# A minibinder interface with an Exiguobacterium acetyltransferase

Target, a GCN5-related N-acetyltransferase from Exiguobacterium: MEIRIIQAPEVISLRHEVLRPNQPIEMCTYPDDQREGTFHLGGIKDGHIVAVGTFIQRSHETYPELTYQLRGMATSPAVRGEGYGKALLEEARNRLKAQGADGWWCNARLVAVPFYERLGLTVASESFEIEGIGPHHIMVDRF

Starting minibinder, 69 residues: GLTKEEILDEFKAYIDEREEEYGLSPDEVEEAFEEFNIAYDDADPEELEEFMEEFYREFDEELEKRRRR

Co-folded model of the target and the binder:
């Protein structure tokens, strides 16, 4: 299973298909895609990108030792259940450990927490409100 | 029960309706789909349907609070 650094334009197709299917493709770019320290990973099968994820260099306000935020994680339905999501996060962990980073974070609704836990993340916070969209937890991978 | 593909189609229609009715931002839509697709990748159909039903209940409750503001 091949996971490699890909460039910002290469994440857009899966973000559109999987994360923003009813929106114009221009809504699939993040301002932070080009932020210094940000990197993108892609899972590759038969020469095609079948999984993507973006690690933005941004420290969490409450957990400032966690210096990266995961966004835009998407896996093609064509490789569903083949472990590309987990492999992508394991590669990110290995790269960030090698750089001396202490971990990374993302937000998740309570209903989603068990699935993030199956990917190897743990809950770092009690529930908190995100404006307009309800209570969330901080999910982390600490090294 | 529904297949995972049928559940995905239902989830897409659900989010599209709420986006129009409540004016969801692109980031709010993306977060919903990101969480759904993490569950979708790993869950069997029964587990995914349970996720969807729980998501709808909590998300609709939050959107109703937004309307009242």
């Amino acid at each position: 299973m091949e996971i490699r650094i890909i460039q910002a334009p290469e994440v857009i197709s899966l973000r559109h298909e999987v994360l923003r299917p009813n929106q114009p493709i221009e809504m699939c770019t993040y301002p932070d895609d080009q932020r210094e320290g940000t990197f993108h990973l892609g899972g590759i099968k038969d020469g095609h990108i079948v999984a993507v994820g973006t690690f933005i260099q941004r420290s969490h306000e409450t957990y400032p030792e966690l210096t990266y935020q995961l966004r835009g994680m998407a896996t093609s339905p064509a490789v569903r259940g083949e472990g590309y999501g987990k492999a992508l996060l394991e590669e990110a962990r290995n790269r960030l450990k090698a750089q001396g980073a202490d971990g990374w974070w993302c937000n998740a609704r309570l209903v989603a927490v068990p699935f993030y836990e199956r990917l190897g993340l743990t809950v770092a916070s009690e529930s908190f409100e995100i404006e307009g969209i309800g209570p969330h937890h901080i999910m982390v991978d600490r090294f | 029960g529904l297949t995972k593909e049928e559940i995905l189609d239902e989830f897409k229609a659900y989010i599209d309706e709420r986006e129009e009715e409540y004016g969801l931002s692109p980031d709010e839509v993306e977060e919903a789909f990101e969480e759904f697709n993490i569950a979708y990748d790993d869950a069997d159909p029964e587990e995914l349907e349970e996720f969807m039903e729980e998501f709808y209940r909590e998300f609709d409750e939050e959107l109703e609070k937004r309307r009242r503001r």

The target site combined arginines (R20, R71, R80, R109, R118) with hydrophobic patches around L19 and F115. The acidic binder met it mainly through helix 2, supported by helix 3. All structures and effects on binding described here were computed, not measured. Each round applied one or more swaps to the working design, the best sequence up to that point.

## Helices 2 and 3 near target R109 and F115

Round 1 tested A32->L + E47->S + E54->D. A32 had grazed target R109, E47 had lain against target F115 and paired with R118, and E54 had contacted target V111. Predicted affinity was lower, and the swaps were dropped. L32 reached target R109, but the shorter S47 and D54 scarcely met their partners, losses that probably outweighed the gain.

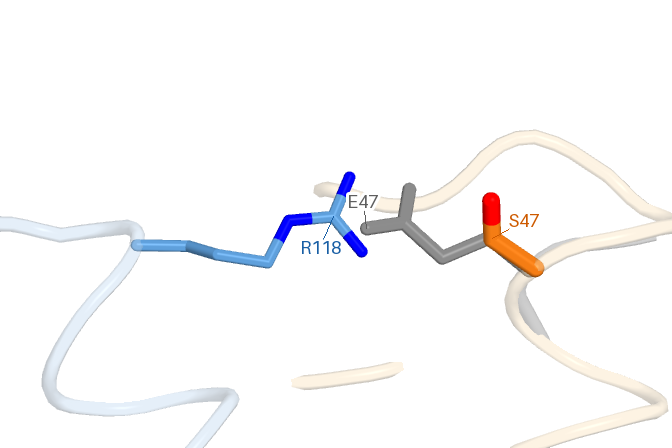
E47->S beside target R118, with the old binder overlaid on the new pose (old side chain gray, new one orange, target residues blue). In every panel, a dashed line is a polar contact in that particular model; the text follows the consensus of the predictions, so the two can differ.

Round 2 combined K4->R + E31->Q + F51->L. K4 had sat near target R80, E31 had bonded to target R109 and H136, and F51 had covered target V111, A112 and F115. The calculation disfavored the set. R4 met target G81, Q31 offered hydrogen bonds without a salt bridge, and L51 kept only target F115. Lost charge pairing and thinner packing may both have mattered.

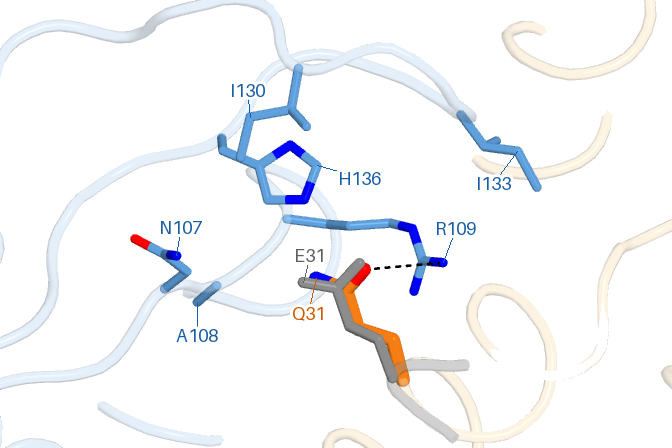
E31->Q among target R109, I133 and H136.

Round 3 introduced E31->Y + E35->K + R66->H. Both glutamates had formed salt bridges with target R109, E35 also hydrogen-bonding to its backbone, while R66 had bonded to the backbone of target G132. The variant was expected to be a far weaker binder. It could not be placed reliably, plausibly because the target arginine had lost its acidic partners and faced a lysine.

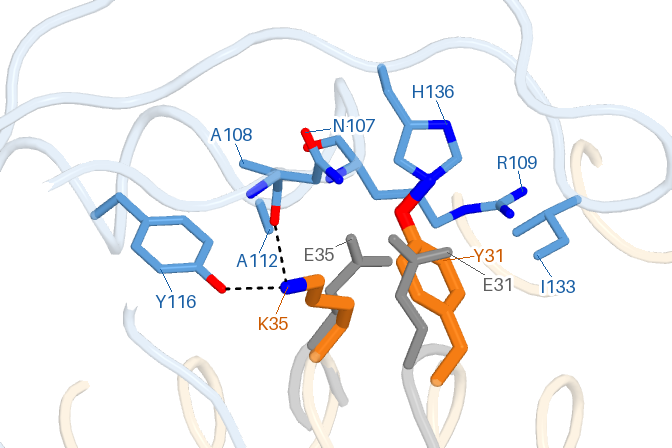
E35->K + E31->Y near target R109, A112 and H136.

In round 4, E31->I + E35->K + F51->T replaced the same glutamates and the ring covering target V111, A112 and F115. Predicted affinity was much lower. No dependable binding mode emerged, although the loss of both charge pairing and hydrophobic cover was a likely cause.

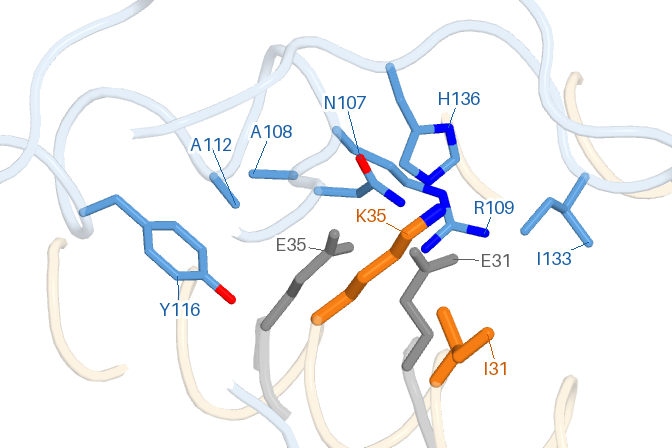
E35->K + E31->I overlaid on the earlier pose, near target R109 and H136.

Round 5 applied P26->I + E35->L + A39->K. These positions had contacted target Q23 and M27, R109 and A112, and F115, respectively. The combination was predicted to be very harmful, and the binder's placement became uncertain. Leucine could not reproduce the salt bridge of E35, but the other swaps may have shared the blame. The starting sequence remained the working design.

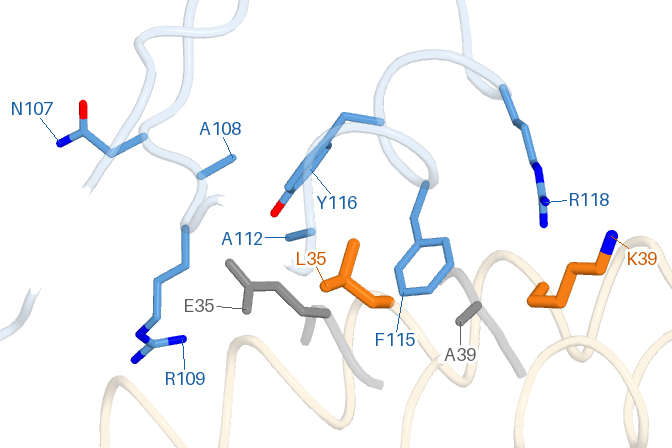
E35->L + A39->K beside target R109, A112 and F115.

## Helix 1 near target P77

Round 6 made the single swap L8->R, at a position without a consistent target contact. The calculation favored it, and it entered the working design. R8 only brushed target P77, while binder P26 lost touch with target M27, so the contacts did not explain the gain.

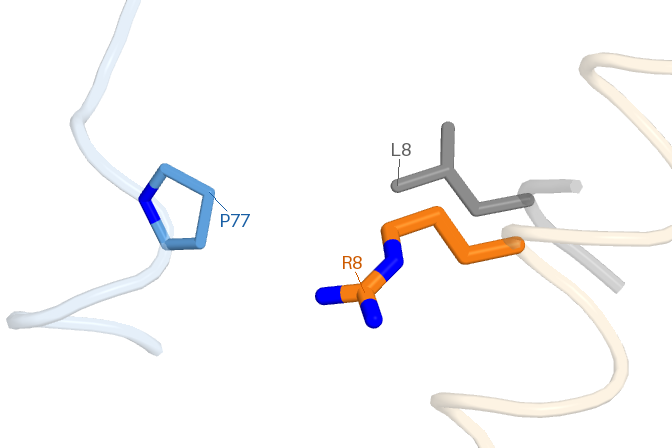
L8->R beside target P77.

## The length of helix 2 and its neighbors

Round 7 tested I38->F + D42->R + E47->W. I38 had nestled against target F115, Y116 and L119, and both acids had paired with target R118. Predicted affinity fell sharply, and no trustworthy complex was obtained. Phenylalanine may have crowded the hydrophobic patch, and R42 may have repelled target R118.

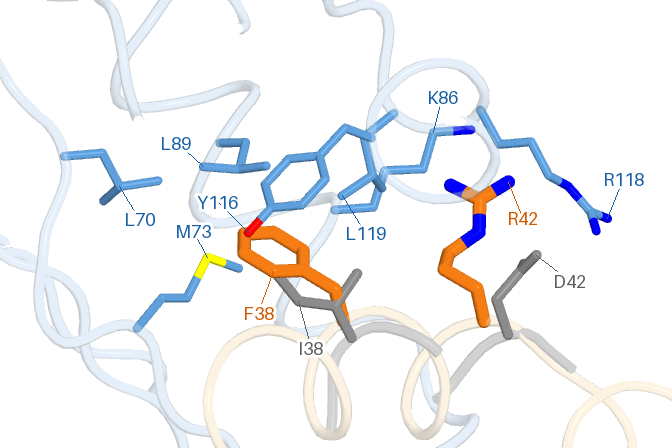
I38->F + D42->R among target M73, Y116, R118 and L119.

Round 8 examined E30->R alone. E30 had formed salt bridges with target R20 and R71 and a hydrogen bond with target Y30. The swap was strongly disfavored by the calculation. The binder shifted, leaving R30 against target V18, L19 and P21, and helix 1 lost contacts with target P21, N22 and Q23. A positive charge probably could not settle beside the target arginines.

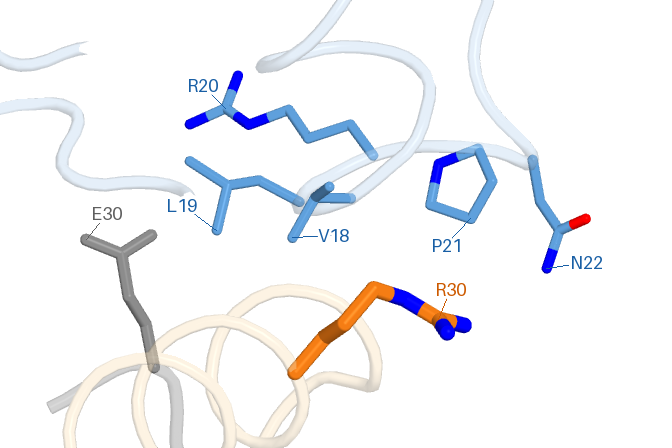
E30->R near target V18, L19, R20 and P21, with the old binder overlaid on the new pose.

In round 9, E28->L changed a residue resting against target I133. The swap was predicted to be harmless but without benefit, and was not retained. Leucine made the same contact, suggesting that charge mattered little here.

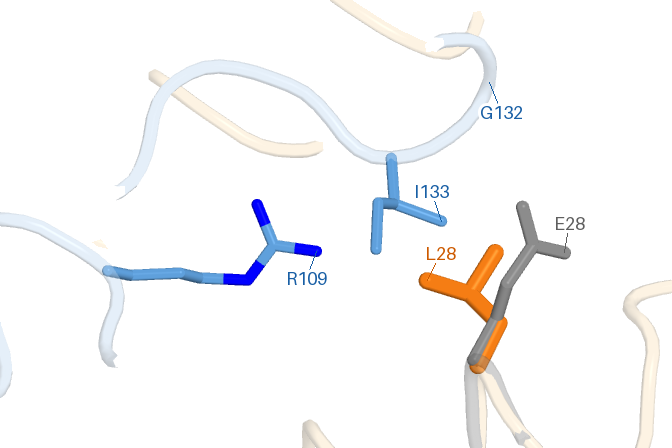
E28->L near target R109, G132 and I133.

Round 10 paired V29->I + F59->L. V29 had skimmed target L19, and F59 had leaned on target R109. The result was expected to be a weaker binder and was set aside. I29 made only marginal contacts, and L59 hardly reached target R109, so the loss of aromatic packing on that arginine may have contributed.

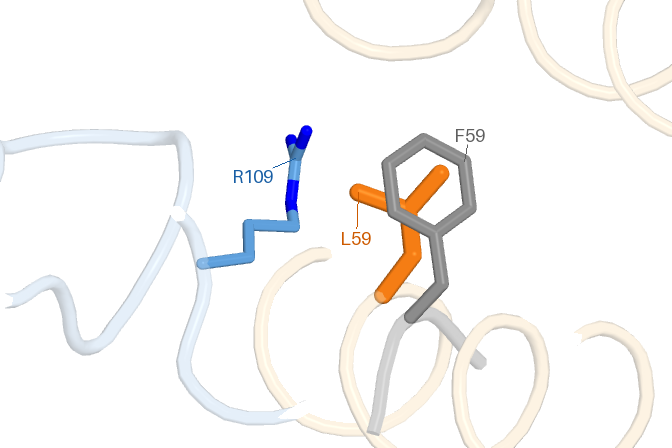
F59->L beside target R109.

Round 11 combined E28->L + Y40->D + D42->E. E28 had touched target I133, Y40 had lain against target R80, and D42 had paired with target R118. Predicted affinity was higher, and all three swaps were carried forward. D40 gained a salt bridge to target R80, while E42 traded its own for a backbone hydrogen bond with target R118 and packing against R118 and L119. Because E28->L had been neutral alone, the gain probably came from one or both of the other swaps.

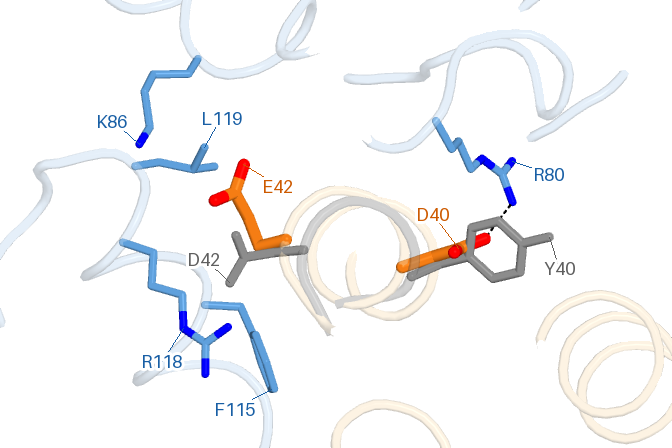
D42->E + Y40->D near target R80, R118 and L119.

Round 12 introduced D16->H + E35->K. D16, in helix 1, had hydrogen-bonded to target N22, and E35 had engaged both the side chain and backbone of target R109. The pair was predicted to be severely harmful, with no credible placement on the target. Every variant lacking E35 had behaved this way, pointing to a need for its carboxylate, although it was never swapped alone.

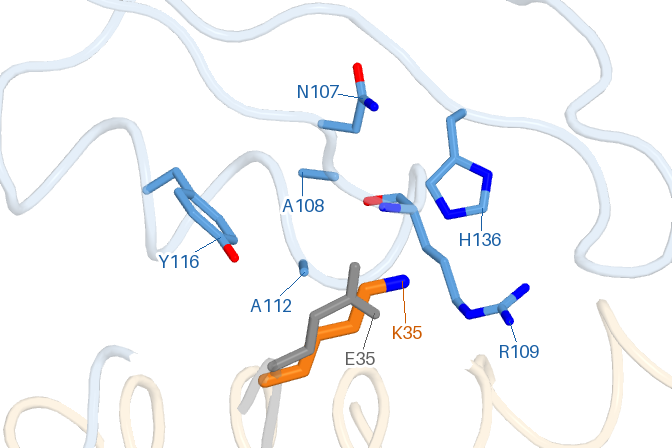
E35->K overlaid on the earlier pose, near target A108, R109 and A112.

In round 13, E31->D + N37->S shortened two side chains. E31 had bonded to target R109 and H136, and N37 had contacted target V18, A74, T75 and R80. The variant was expected to be a stronger binder and became the working design. D31 kept its bonds and touched target I133, S37 retained only a hydrogen bond to the backbone of target T75, and binder E35 newly reached target A108 and H136. The shorter residues may have let helix 2 seat better, but their effects were not separated.

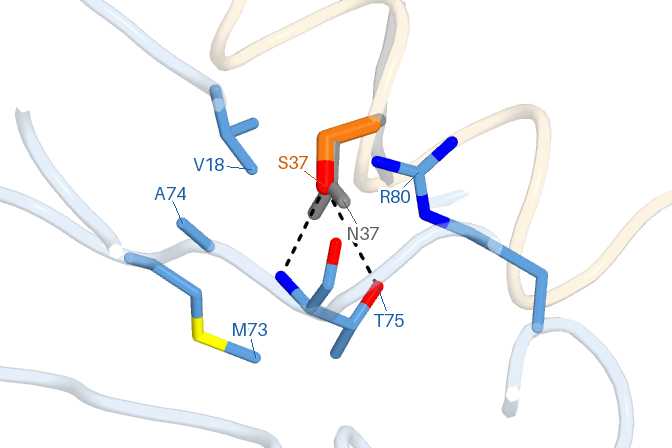
N37->S among target V18, A74, T75 and R80.

## The regions around target L19, R109 and F115

Round 14 tested F33->Q + E62->L. F33, in helix 2, had covered target L19 and P21. E62, in helix 3, had paired with target R109 while lying near the like-charged target E129. Predicted affinity was essentially unchanged, and neither swap was kept. Q33 retained only target L19, and L62 met target G134. Relief of repulsion may have offset the lost contacts.

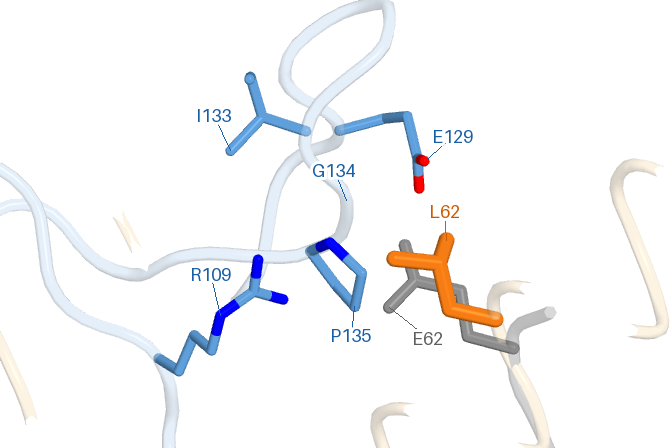
E62->L near target R109, E129 and G134.

Round 15 applied D16->G + F51->L, altering the hydrogen-bond partner of target N22 and the ring over target V111, A112 and F115. The calculation heavily disfavored the pair. G16 lost the bond, L51 lost target A112, and binder D31 disengaged from target R109, I133 and H136. The smaller leucine and a glycine that could loosen helix 1 may together have unsettled the interface.

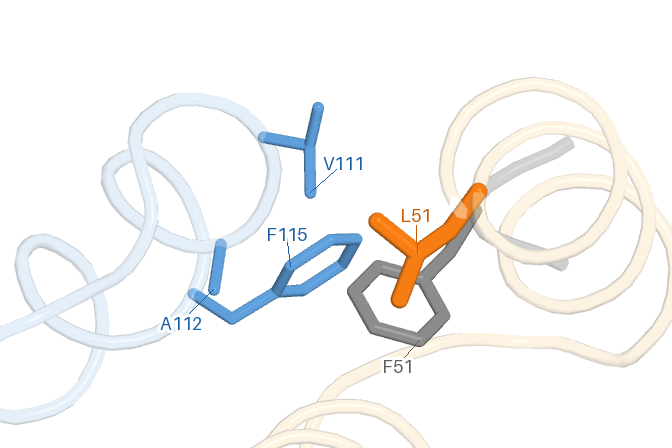
F51->L against target V111, A112 and F115.

Round 16 brought together E34->K + S37->G + A43->F. E34 and S37 had bonded to the target backbone at M73 and T75, respectively, and the loop residue A43 had touched target F115. A much weaker binder was expected, and its position was unresolved. Neither lysine nor glycine could offer a side-chain hydrogen-bond acceptor, a possible cause alongside the bulk of F43.

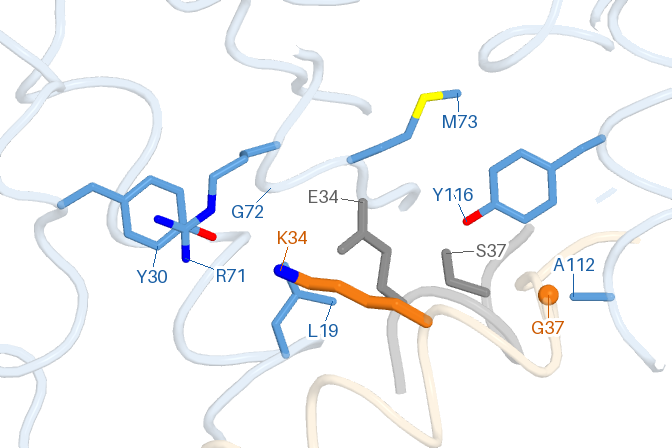
E34->K + S37->G overlaid on the earlier pose, near target L19, R71 and M73.

Round 17 examined A43->T + F51->H. Both old residues had contacted target F115, with F51 extending to target V111 and A112. Predicted affinity was far lower, and the working design stood. T43 kept its contact, but H51 lost target A112, and binder E35 lost target A108 and H136. A smaller, more polar ring probably suited this patch poorly, though a cost from T43 was not excluded.

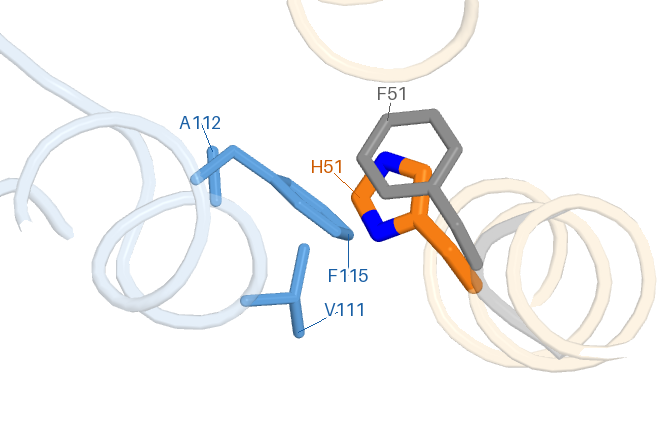
F51->H against target V111, A112 and F115.

## The whole interface

The best design carried L8->R + E28->L + E31->D + N37->S + Y40->D + D42->E. It had a confidently modelled interface and was expected to be a far stronger binder than the starting sequence.

Final sequence: GLTKEEIRDEFKAYIDEREEEYGLSPDLVEDAFEEFSIADDEADPEELEEFMEEFYREFDEELEKRRRR

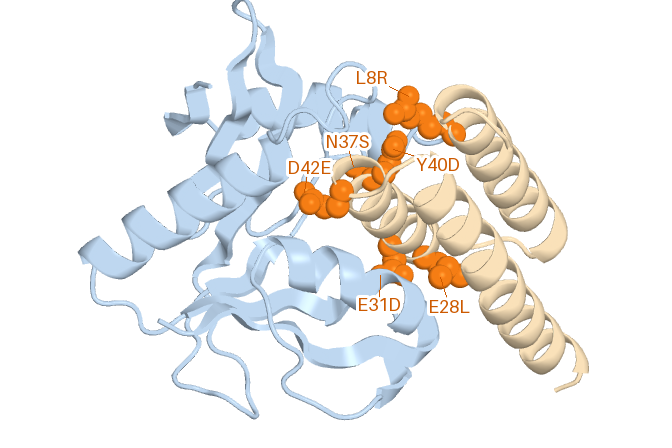
The final complex, with the target pale blue, the binder pale orange and side chains that differ from the start as orange spheres.

The predictions favored an acidic helix 2 matched to the target's arginines: E30 facing target R20 and R71, D31 and E35 facing target R109, and D40 facing target R80. E34 and a small polar S37 bonded to the target backbone, and E42 lay by target R118 and L119. Hydrophobic support came from I38 and an aromatic F51 around target F115, with F59 against target R109. Arginine was favored at binder position 8 for unclear reasons, while position 28 accepted glutamate or leucine.

The main feature the predictions advised against was positive charge on the contact face of helix 2. That effect was isolated at position 30 and inferred from combined swaps at 34, 35, 39 and 42. Variants that shrank F51 or F59, enlarged I38, or removed the acids D16 or E47 were also disfavored, though always in the company of other swaps.